# Shaping a nanobody against prefoldin subunit alpha

The target is prefoldin subunit alpha from a Nitrososphaeria archaeon, possibly just one domain of it. Its binding site lies on helices and mixes greasy side chains with charged ones.

Target sequence: MNIYSLQQLEIKGVESLSSLEEQLNRAIGELQLLDQLINDVRARITTLQAIAAEHEGALNFVEELIKTESGMKVLLPIGGGNYVHAEIVDKDKIEVSVGAGIVITKTPAEGREIIEKRRENLLQAIQNFEQRLQQYLNRAEELKSIIEVLSEKIREAGVRK

Starting nanobody: EVQLVESGGGLVQAGGSLRLSCAASGFTVSTANMYWYRQAPGKEREWVAAIKKDGSTKYADSVKGRFTISRDNSKNTVYLQMNSLKPEDTAVYYCNVMKFVSIASLGDYWGQGTQVTVSS

Folding the sequences together gives this model.
Amino acid sequence: MNIYSLQQLEIKGVESLSSLEEQLNRAIGELQLLDQLINDVRARITTLQAIAAEHEGALNFVEELIKTESGMKVLLPIGGGNYVHAEIVDKDKIEVSVGAGIVITKTPAEGREIIEKRRENLLQAIQNFEQRLQQYLNRAEELKSIIEVLSEKIREAGVRK
Amino acid sequence: EVQLVESGGGLVQAGGSLRLSCAASGFTVSTANMYWYRQAPGKEREWVAAIKKDGSTKYADSVKGRFTISRDNSKNTVYLQMNSLKPEDTAVYYCNVMKFVSIASLGDYWGQGTQVTVSS
């Protein structure tokens, strides 16, 4: 292709109105899918953050249990934001969940390590989903820019209803 | 709610000038690409001018050198300065914006229009 041929193609324009409208519709469709993915990822992050906060609370309790000699006094939650006063009778044992409603008996130090590892895994999962969210948000901004350019070309190329 | 209200139309002799205004509400004009269209009797609505978010402007060939689009962000208003008017410029002039109202919803908004009549 010689230089005159390239210049002539540029002068004449290269895309039909129907091709631009197809590209616009595809870009809008991809943006709608991204919106769903963004909402799903945000909901998952919120759930994981709540679980991580529960693990942080458990770690704080276990740390206090380890420091207390005996007779640790606590407020025991009974639901609805209500508590009773209680005392820990066996500071050398805690029951750690292993899933499916099953618990295992551990020392507070052993339990702390298990809970700490689970919290670390939750925080890593949150970080991974936050990176995915940012990728989706970046792609959504790219698609908005594409949609704006396509919309401008359609407007400038034709008569509008 | 996005609303656009045009004003400044009227009757003018050929060679004269008019300035149209498009008062916007429900969004800030500097955040969107804004457009002027016109529709002459018995004809389809045609694009006239654009002002982009970055302030750059574009014009239809039929009005280049005679019309100037601008905006005043403090008044949230877009203007069309029309000079050297011709009878062929006789039309209803419309202001238009397309704006994302959510991440995936694109709204297309029009004013009611303002009549411009150019007598020979």

Numbering runs sequentially along each chain rather than following an antibody scheme, and every swap is in the nanobody. The structures and binding effects here may be plausible, but they are computed, not measured. Each design is compared with the working design, the best so far.

## 1. Positions 52, 104 and 108

What happens with p.Lys52Asp in CDR2, plus p.Ala104Thr and p.Asp108Ser in CDR3? The design is predicted to bind more weakly, and its placement is uncertain. Lys52 originally forms a salt bridge with target Glu152, and Asp108 with target Arg155 and Arg160, while Ala104 nestles against target Leu31, Gln32 and Asp35. Lost charge pairing or crowding could be responsible.

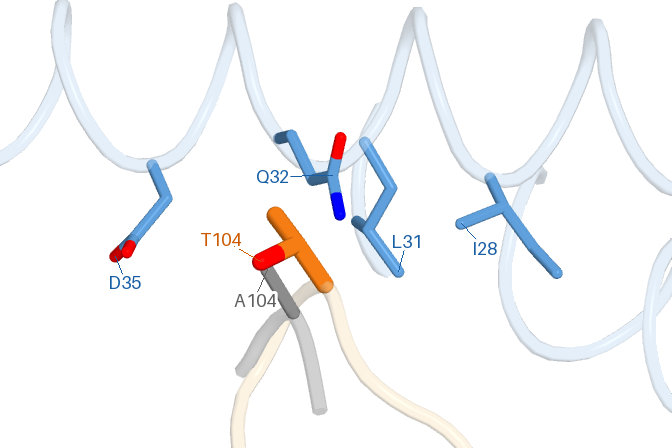
The p.Ala104Thr swap, overlaid on the earlier pose near target Leu31, Gln32 and Asp35, with the old side chain gray, the new orange and the target blue. Dashes in these pictures mark polar contacts in a single prediction; the text goes by what most predictions agree on, which may be fewer bonds.

## 2. Position 33

How does p.Asn33Met in CDR1 fare? Predicted binding stays about level. Methionine trades asparagine's hydrogen bond to target Glu152 for packing against it, so that bond seems dispensable. The working design stays.

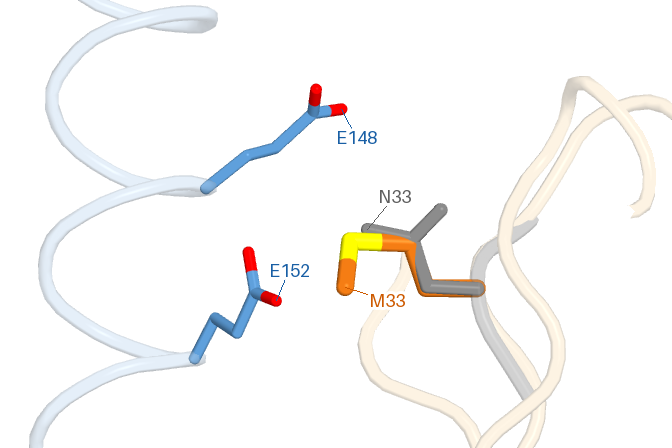
The p.Asn33Met swap beside target Glu148 and Glu152.

## 3. Positions 106 and 108

What about p.Leu106Lys with p.Asp108Thr, both in CDR3? Together they are expected to bind more weakly, with no reliable pose. Leu106 only grazes target Ile147, a greasy neighbor for a lysine, and threonine cannot reproduce Asp108's salt bridges. Either swap might be costly.

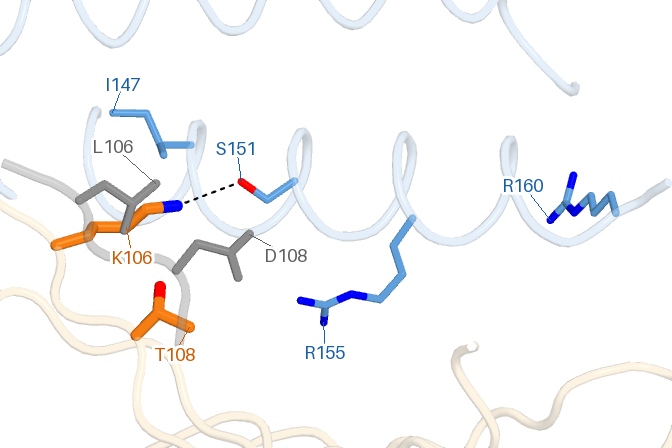
The p.Leu106Lys and p.Asp108Thr swaps near target Ile147, Arg155 and Arg160.

## 4. Position 100

What does p.Phe100Leu do in CDR3? The nanobody is predicted to bind more weakly and finds no convincing position. Phenylalanine rests on target Leu31, Lys144 and Ile147. Leucine is also hydrophobic, but probably too small to cover that patch.

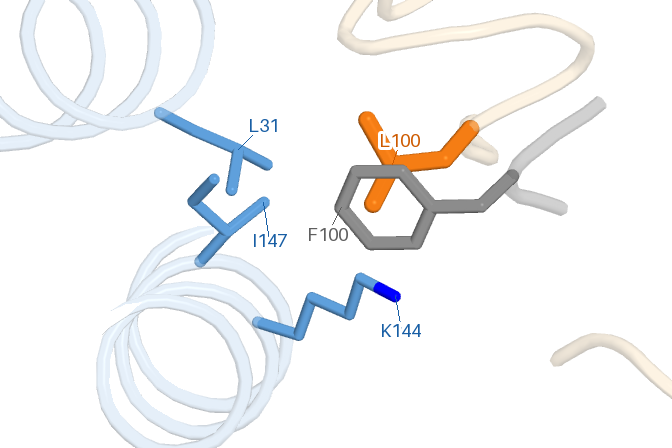
The p.Phe100Leu swap among target Leu31, Lys144 and Ile147.

## 5. Positions 52 and 97

And p.Lys52Tyr with p.Val97Thr in CDR3? The prediction hardly moves, so neither is kept. Tyrosine still packs against target Glu152, and a hydrogen bond replaces the salt bridge, perhaps compensating. Thr97 gives up valine's faint touch on target Arg155.

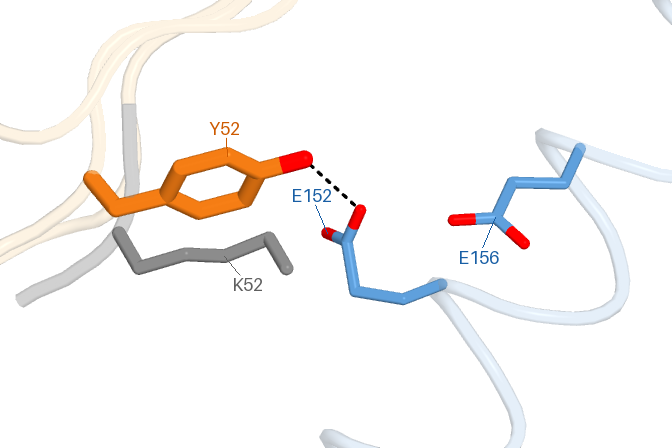
The p.Lys52Tyr swap beside target Glu152 and Glu156.

## 6. Positions 35, 96 and 100

What follows from p.Tyr35Phe in CDR1 with p.Asn96Ser and p.Phe100Leu in CDR3? This design is modelled to bind more weakly, its pose unresolved. In the working design, Tyr35 lies against target Arg155, and Asn96 hydrogen-bonds to target Arg155 and Arg160. Leu100 is unfavorable alone, so the other swaps cannot be judged.

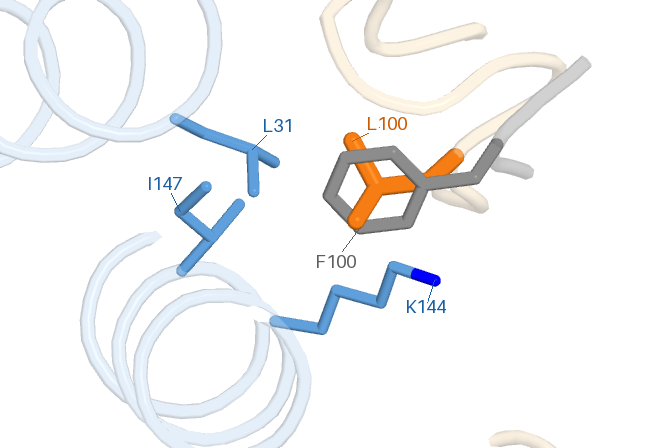
The p.Phe100Leu swap near target Leu31, Lys144 and Ile147.

## 7. Positions 52, 102 and 106

How do p.Lys52Arg and the CDR3 swaps p.Ser102Gly and p.Leu106Ile fare? The trio is predicted to bind more tightly and becomes the working design. Arginine keeps the salt bridge to target Glu152, Gly102 brushes target Lys144, and Ile106 gains hydrophobic packing on target Ile28.

Elsewhere, the nanobody's Met98 shifts from target Arg155 to Glu148 and Ser151, and its Tyr37 gains a hydrogen bond to Arg155. Asn33 and Asn96 lose their bonds to target Glu152 and Arg160, respectively. The overall fit may be better, but no single swap can take the credit.

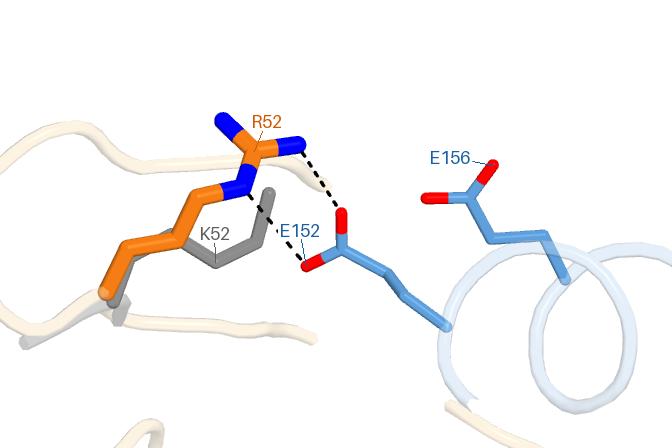
The p.Lys52Arg swap beside target Glu152 and Glu156.

## 8. Position 52

What does p.Arg52Gln do alone? It is predicted to bind much more weakly, with no dependable placement. Glutamine is shorter and neutral, so it cannot keep the salt bridge to target Glu152. Since neutral tyrosine is tolerated in design 5, reach and packing may matter alongside charge.

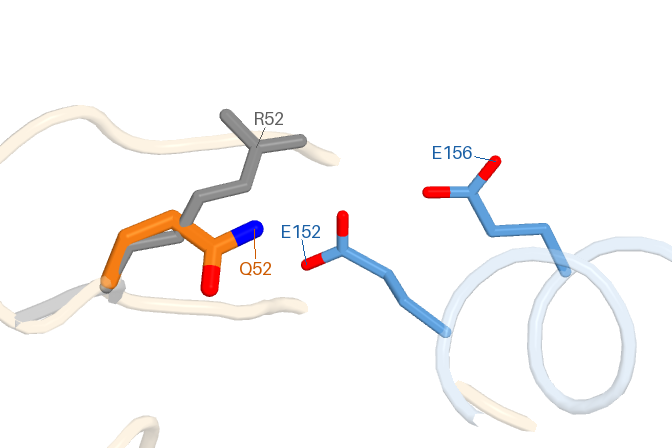
The p.Arg52Gln swap, overlaid on the earlier pose near target Glu152 and Glu156.

## 9. Positions 35, 96 and 103

What about p.Tyr35Asn, p.Asn96Gln and, in CDR3, p.Ile103Tyr? The design is expected to bind far more weakly, and its pose is doubtful. Two swaps alter partners of target Arg155. The third puts a bulky ring where isoleucine fits against target Leu31 and Asp35. Any could contribute.

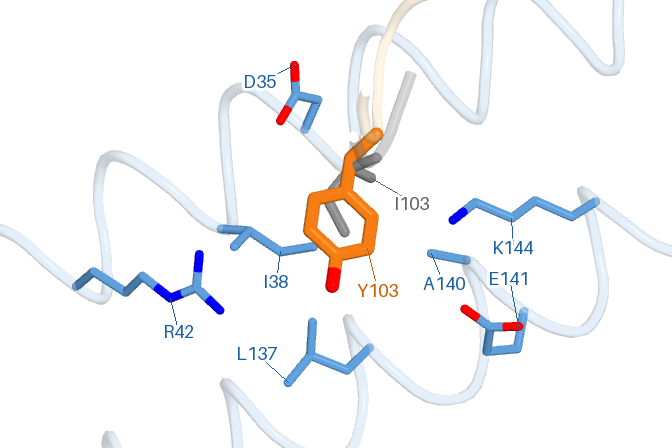
The p.Ile103Tyr swap, overlaid on the earlier pose near target Asp35, Ile38, Leu137 and Lys144.

## 10. Positions 35 and 52

How does p.Tyr35Phe combine with p.Arg52Asp? The pair is predicted to bind much more weakly, without a trustworthy pose. Phenylalanine removes only a hydroxyl from the ring against target Arg155, whereas aspartate brings a negative charge toward target Glu152. Repulsion is plausible, though the effects are not separated.

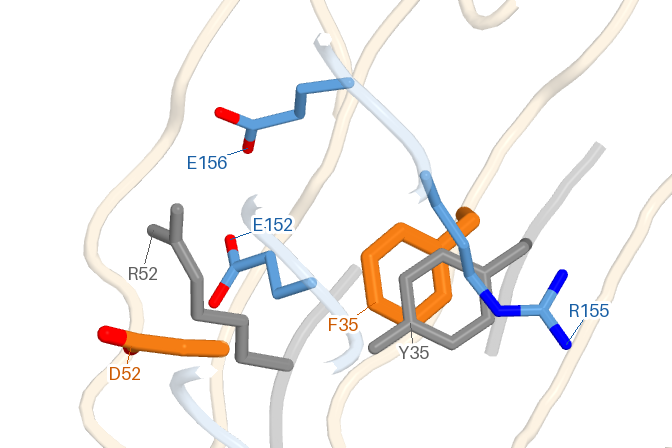
The p.Tyr35Phe and p.Arg52Asp swaps near target Glu152, Arg155 and Glu156.

## 11. Positions 33, 52 and 102

What comes of p.Asn33Lys, p.Arg52Leu and p.Gly102Ser? This nanobody is computed to bind far more weakly and cannot be placed reliably. Asn33 and Gly102 only skim target Glu148 and Lys144, respectively. Leucine offers target Glu152 no polar partner, and the added lysine apparently fails to compensate.

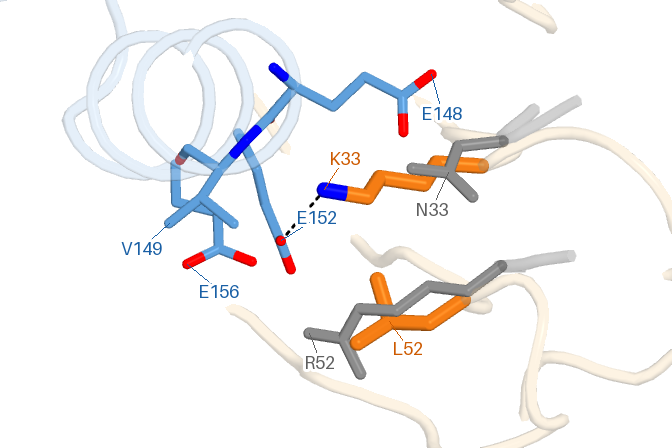
The p.Asn33Lys and p.Arg52Leu swaps near target Glu148, Glu152 and Glu156.

## 12. Positions 98, 100 and 102

What if CDR3 takes p.Met98Phe, p.Phe100Leu and p.Gly102Tyr? It is predicted to make the nanobody bind more weakly. Phe98 keeps target Ser151 and exchanges Glu148 for Ile147 and Arg155, while Tyr102 finds no lasting partner. Leu100 retains only target Lys144, losing Leu31, Ile147 and Glu148, which fits the idea that leucine covers too little.

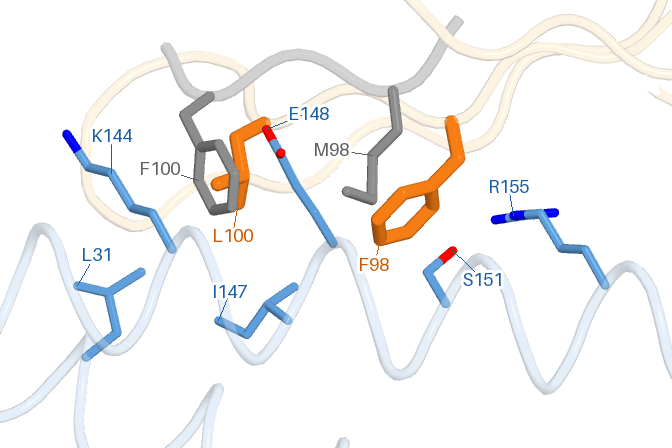
The p.Met98Phe and p.Phe100Leu swaps near target Leu31, Lys144, Ile147 and Ser151.

## 13. Positions 52 and 103

How do p.Arg52Lys and p.Ile103Leu perform? The design is expected to bind more weakly. Lysine keeps the salt bridge to target Glu152, and leucine still meets target Leu31 and Asp35. The nanobody's Met98 loses target Glu148, but the contacts otherwise explain little.

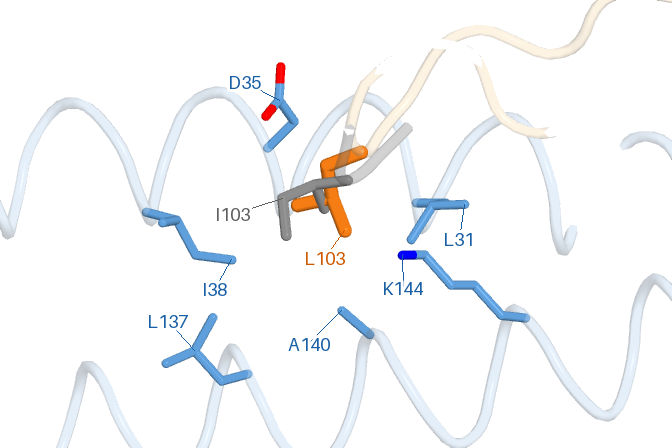
The p.Ile103Leu swap near target Leu31, Asp35 and Ile38.

## 14. Position 35

What is the effect of p.Tyr35Leu alone? The nanobody is predicted to bind much more weakly, with its position in doubt. Tyrosine's flat ring suits packing against target Arg155, and leucine probably cannot mimic it. Designs with Phe35 also fall back, though with other swaps, so a ring alone may not suffice.

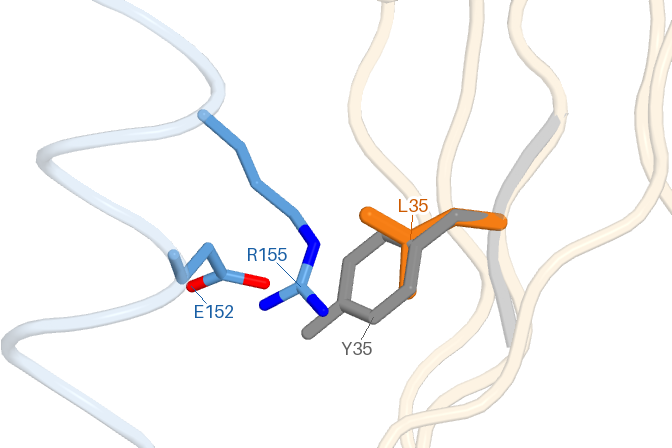
The p.Tyr35Leu swap, overlaid on the earlier pose near target Glu152 and Arg155.

## 15. Positions 52, 56 and 98

What about p.Arg52Gly and p.Ser56Thr in CDR2, with p.Met98Phe? These are modelled to bind more weakly, in no settled pose. Glycine leaves no side chain for target Glu152, and phenylalanine replaces the flexible methionine against target Glu148 and Ser151. Either could matter; Ser56 has no stable contact to lose.

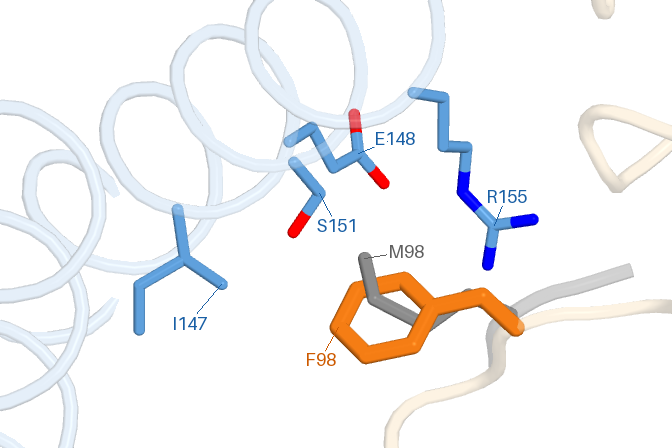
The p.Met98Phe swap near target Glu148, Ser151 and Arg155.

## 16. Position 99

What does p.Lys99Leu do in CDR3? This design is predicted to bind more tightly and takes over as the working design. Neither side chain holds a steady contact with the target, so contacts do not explain the gain. Leucine might help the loop keep its shape.

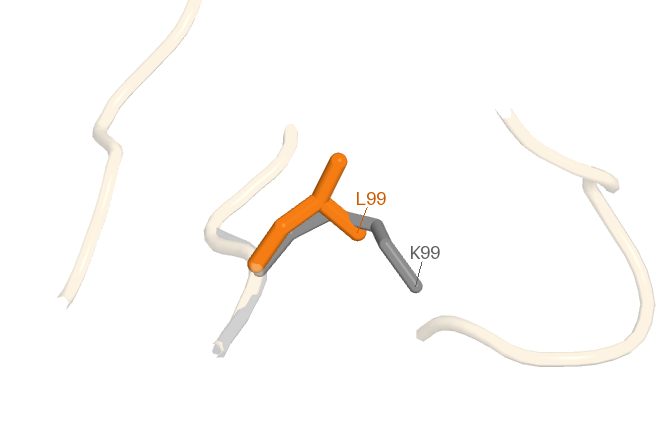
The p.Lys99Leu swap, with no target residue close enough to show.

## 17. Positions 105 and 107

And p.Ser105Arg with p.Gly107Val in CDR3? The pair is expected to bind more tightly and is carried forward. Neither position engages the target consistently, before or after. Replacing glycine might stiffen the loop, but the cause is unresolved.

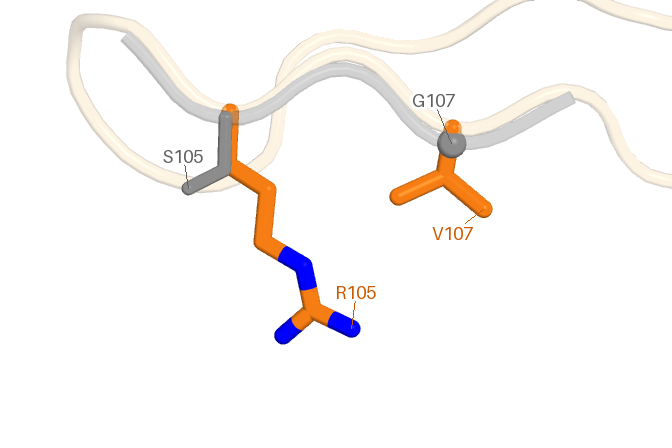
The p.Ser105Arg and p.Gly107Val swaps, with no target residue close enough to show.

## The resulting nanobody

Design 17 is the overall best, combining p.Lys52Arg, p.Lys99Leu, p.Ser102Gly, p.Ser105Arg, p.Leu106Ile and p.Gly107Val. It is predicted to bind far more tightly than the start, with moderate confidence in its interface.

Final sequence: EVQLVESGGGLVQAGGSLRLSCAASGFTVSTANMYWYRQAPGKEREWVAAIRKDGSTKYADSVKGRFTISRDNSKNTVYLQMNSLKPEDTAVYYCNVMLFVGIARIVDYWGQGTQVTVSS

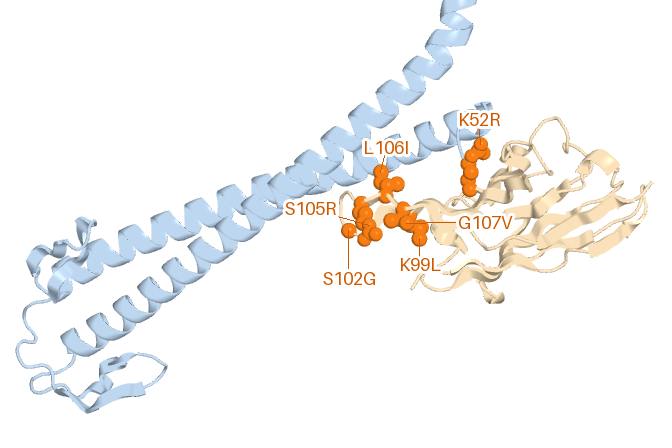
The whole final complex, with the target pale blue, the nanobody pale orange and the changed side chains as orange spheres.

## What this target wants

The predictions favor long, positive side chains facing the target's glutamates: the nanobody's Arg52 at Glu152, Lys53 at Glu148 and Lys58 at Glu156. Target Arg155 is met by Tyr35's ring, hydrogen bonds from Tyr37 and Asn96, and Asp108's negative charge.

They also favor hydrophobic CDR3 side chains, with Phe100, Ile103, Ala104 and Ile106 together covering target Ile28, Leu31, Ile38 and Ile147. Beside them, Met98 lies on target Glu148 and Ser151, and Gly102's backbone hydrogen-bonds to target Lys144. Loop positions without direct contacts are worth varying too.

The clearest swaps to avoid are leucine at 35 or 100 and glutamine at 52. Acidic or short side chains at 52 and loss of Asp108 also look unfavorable, though that evidence comes from combined swaps.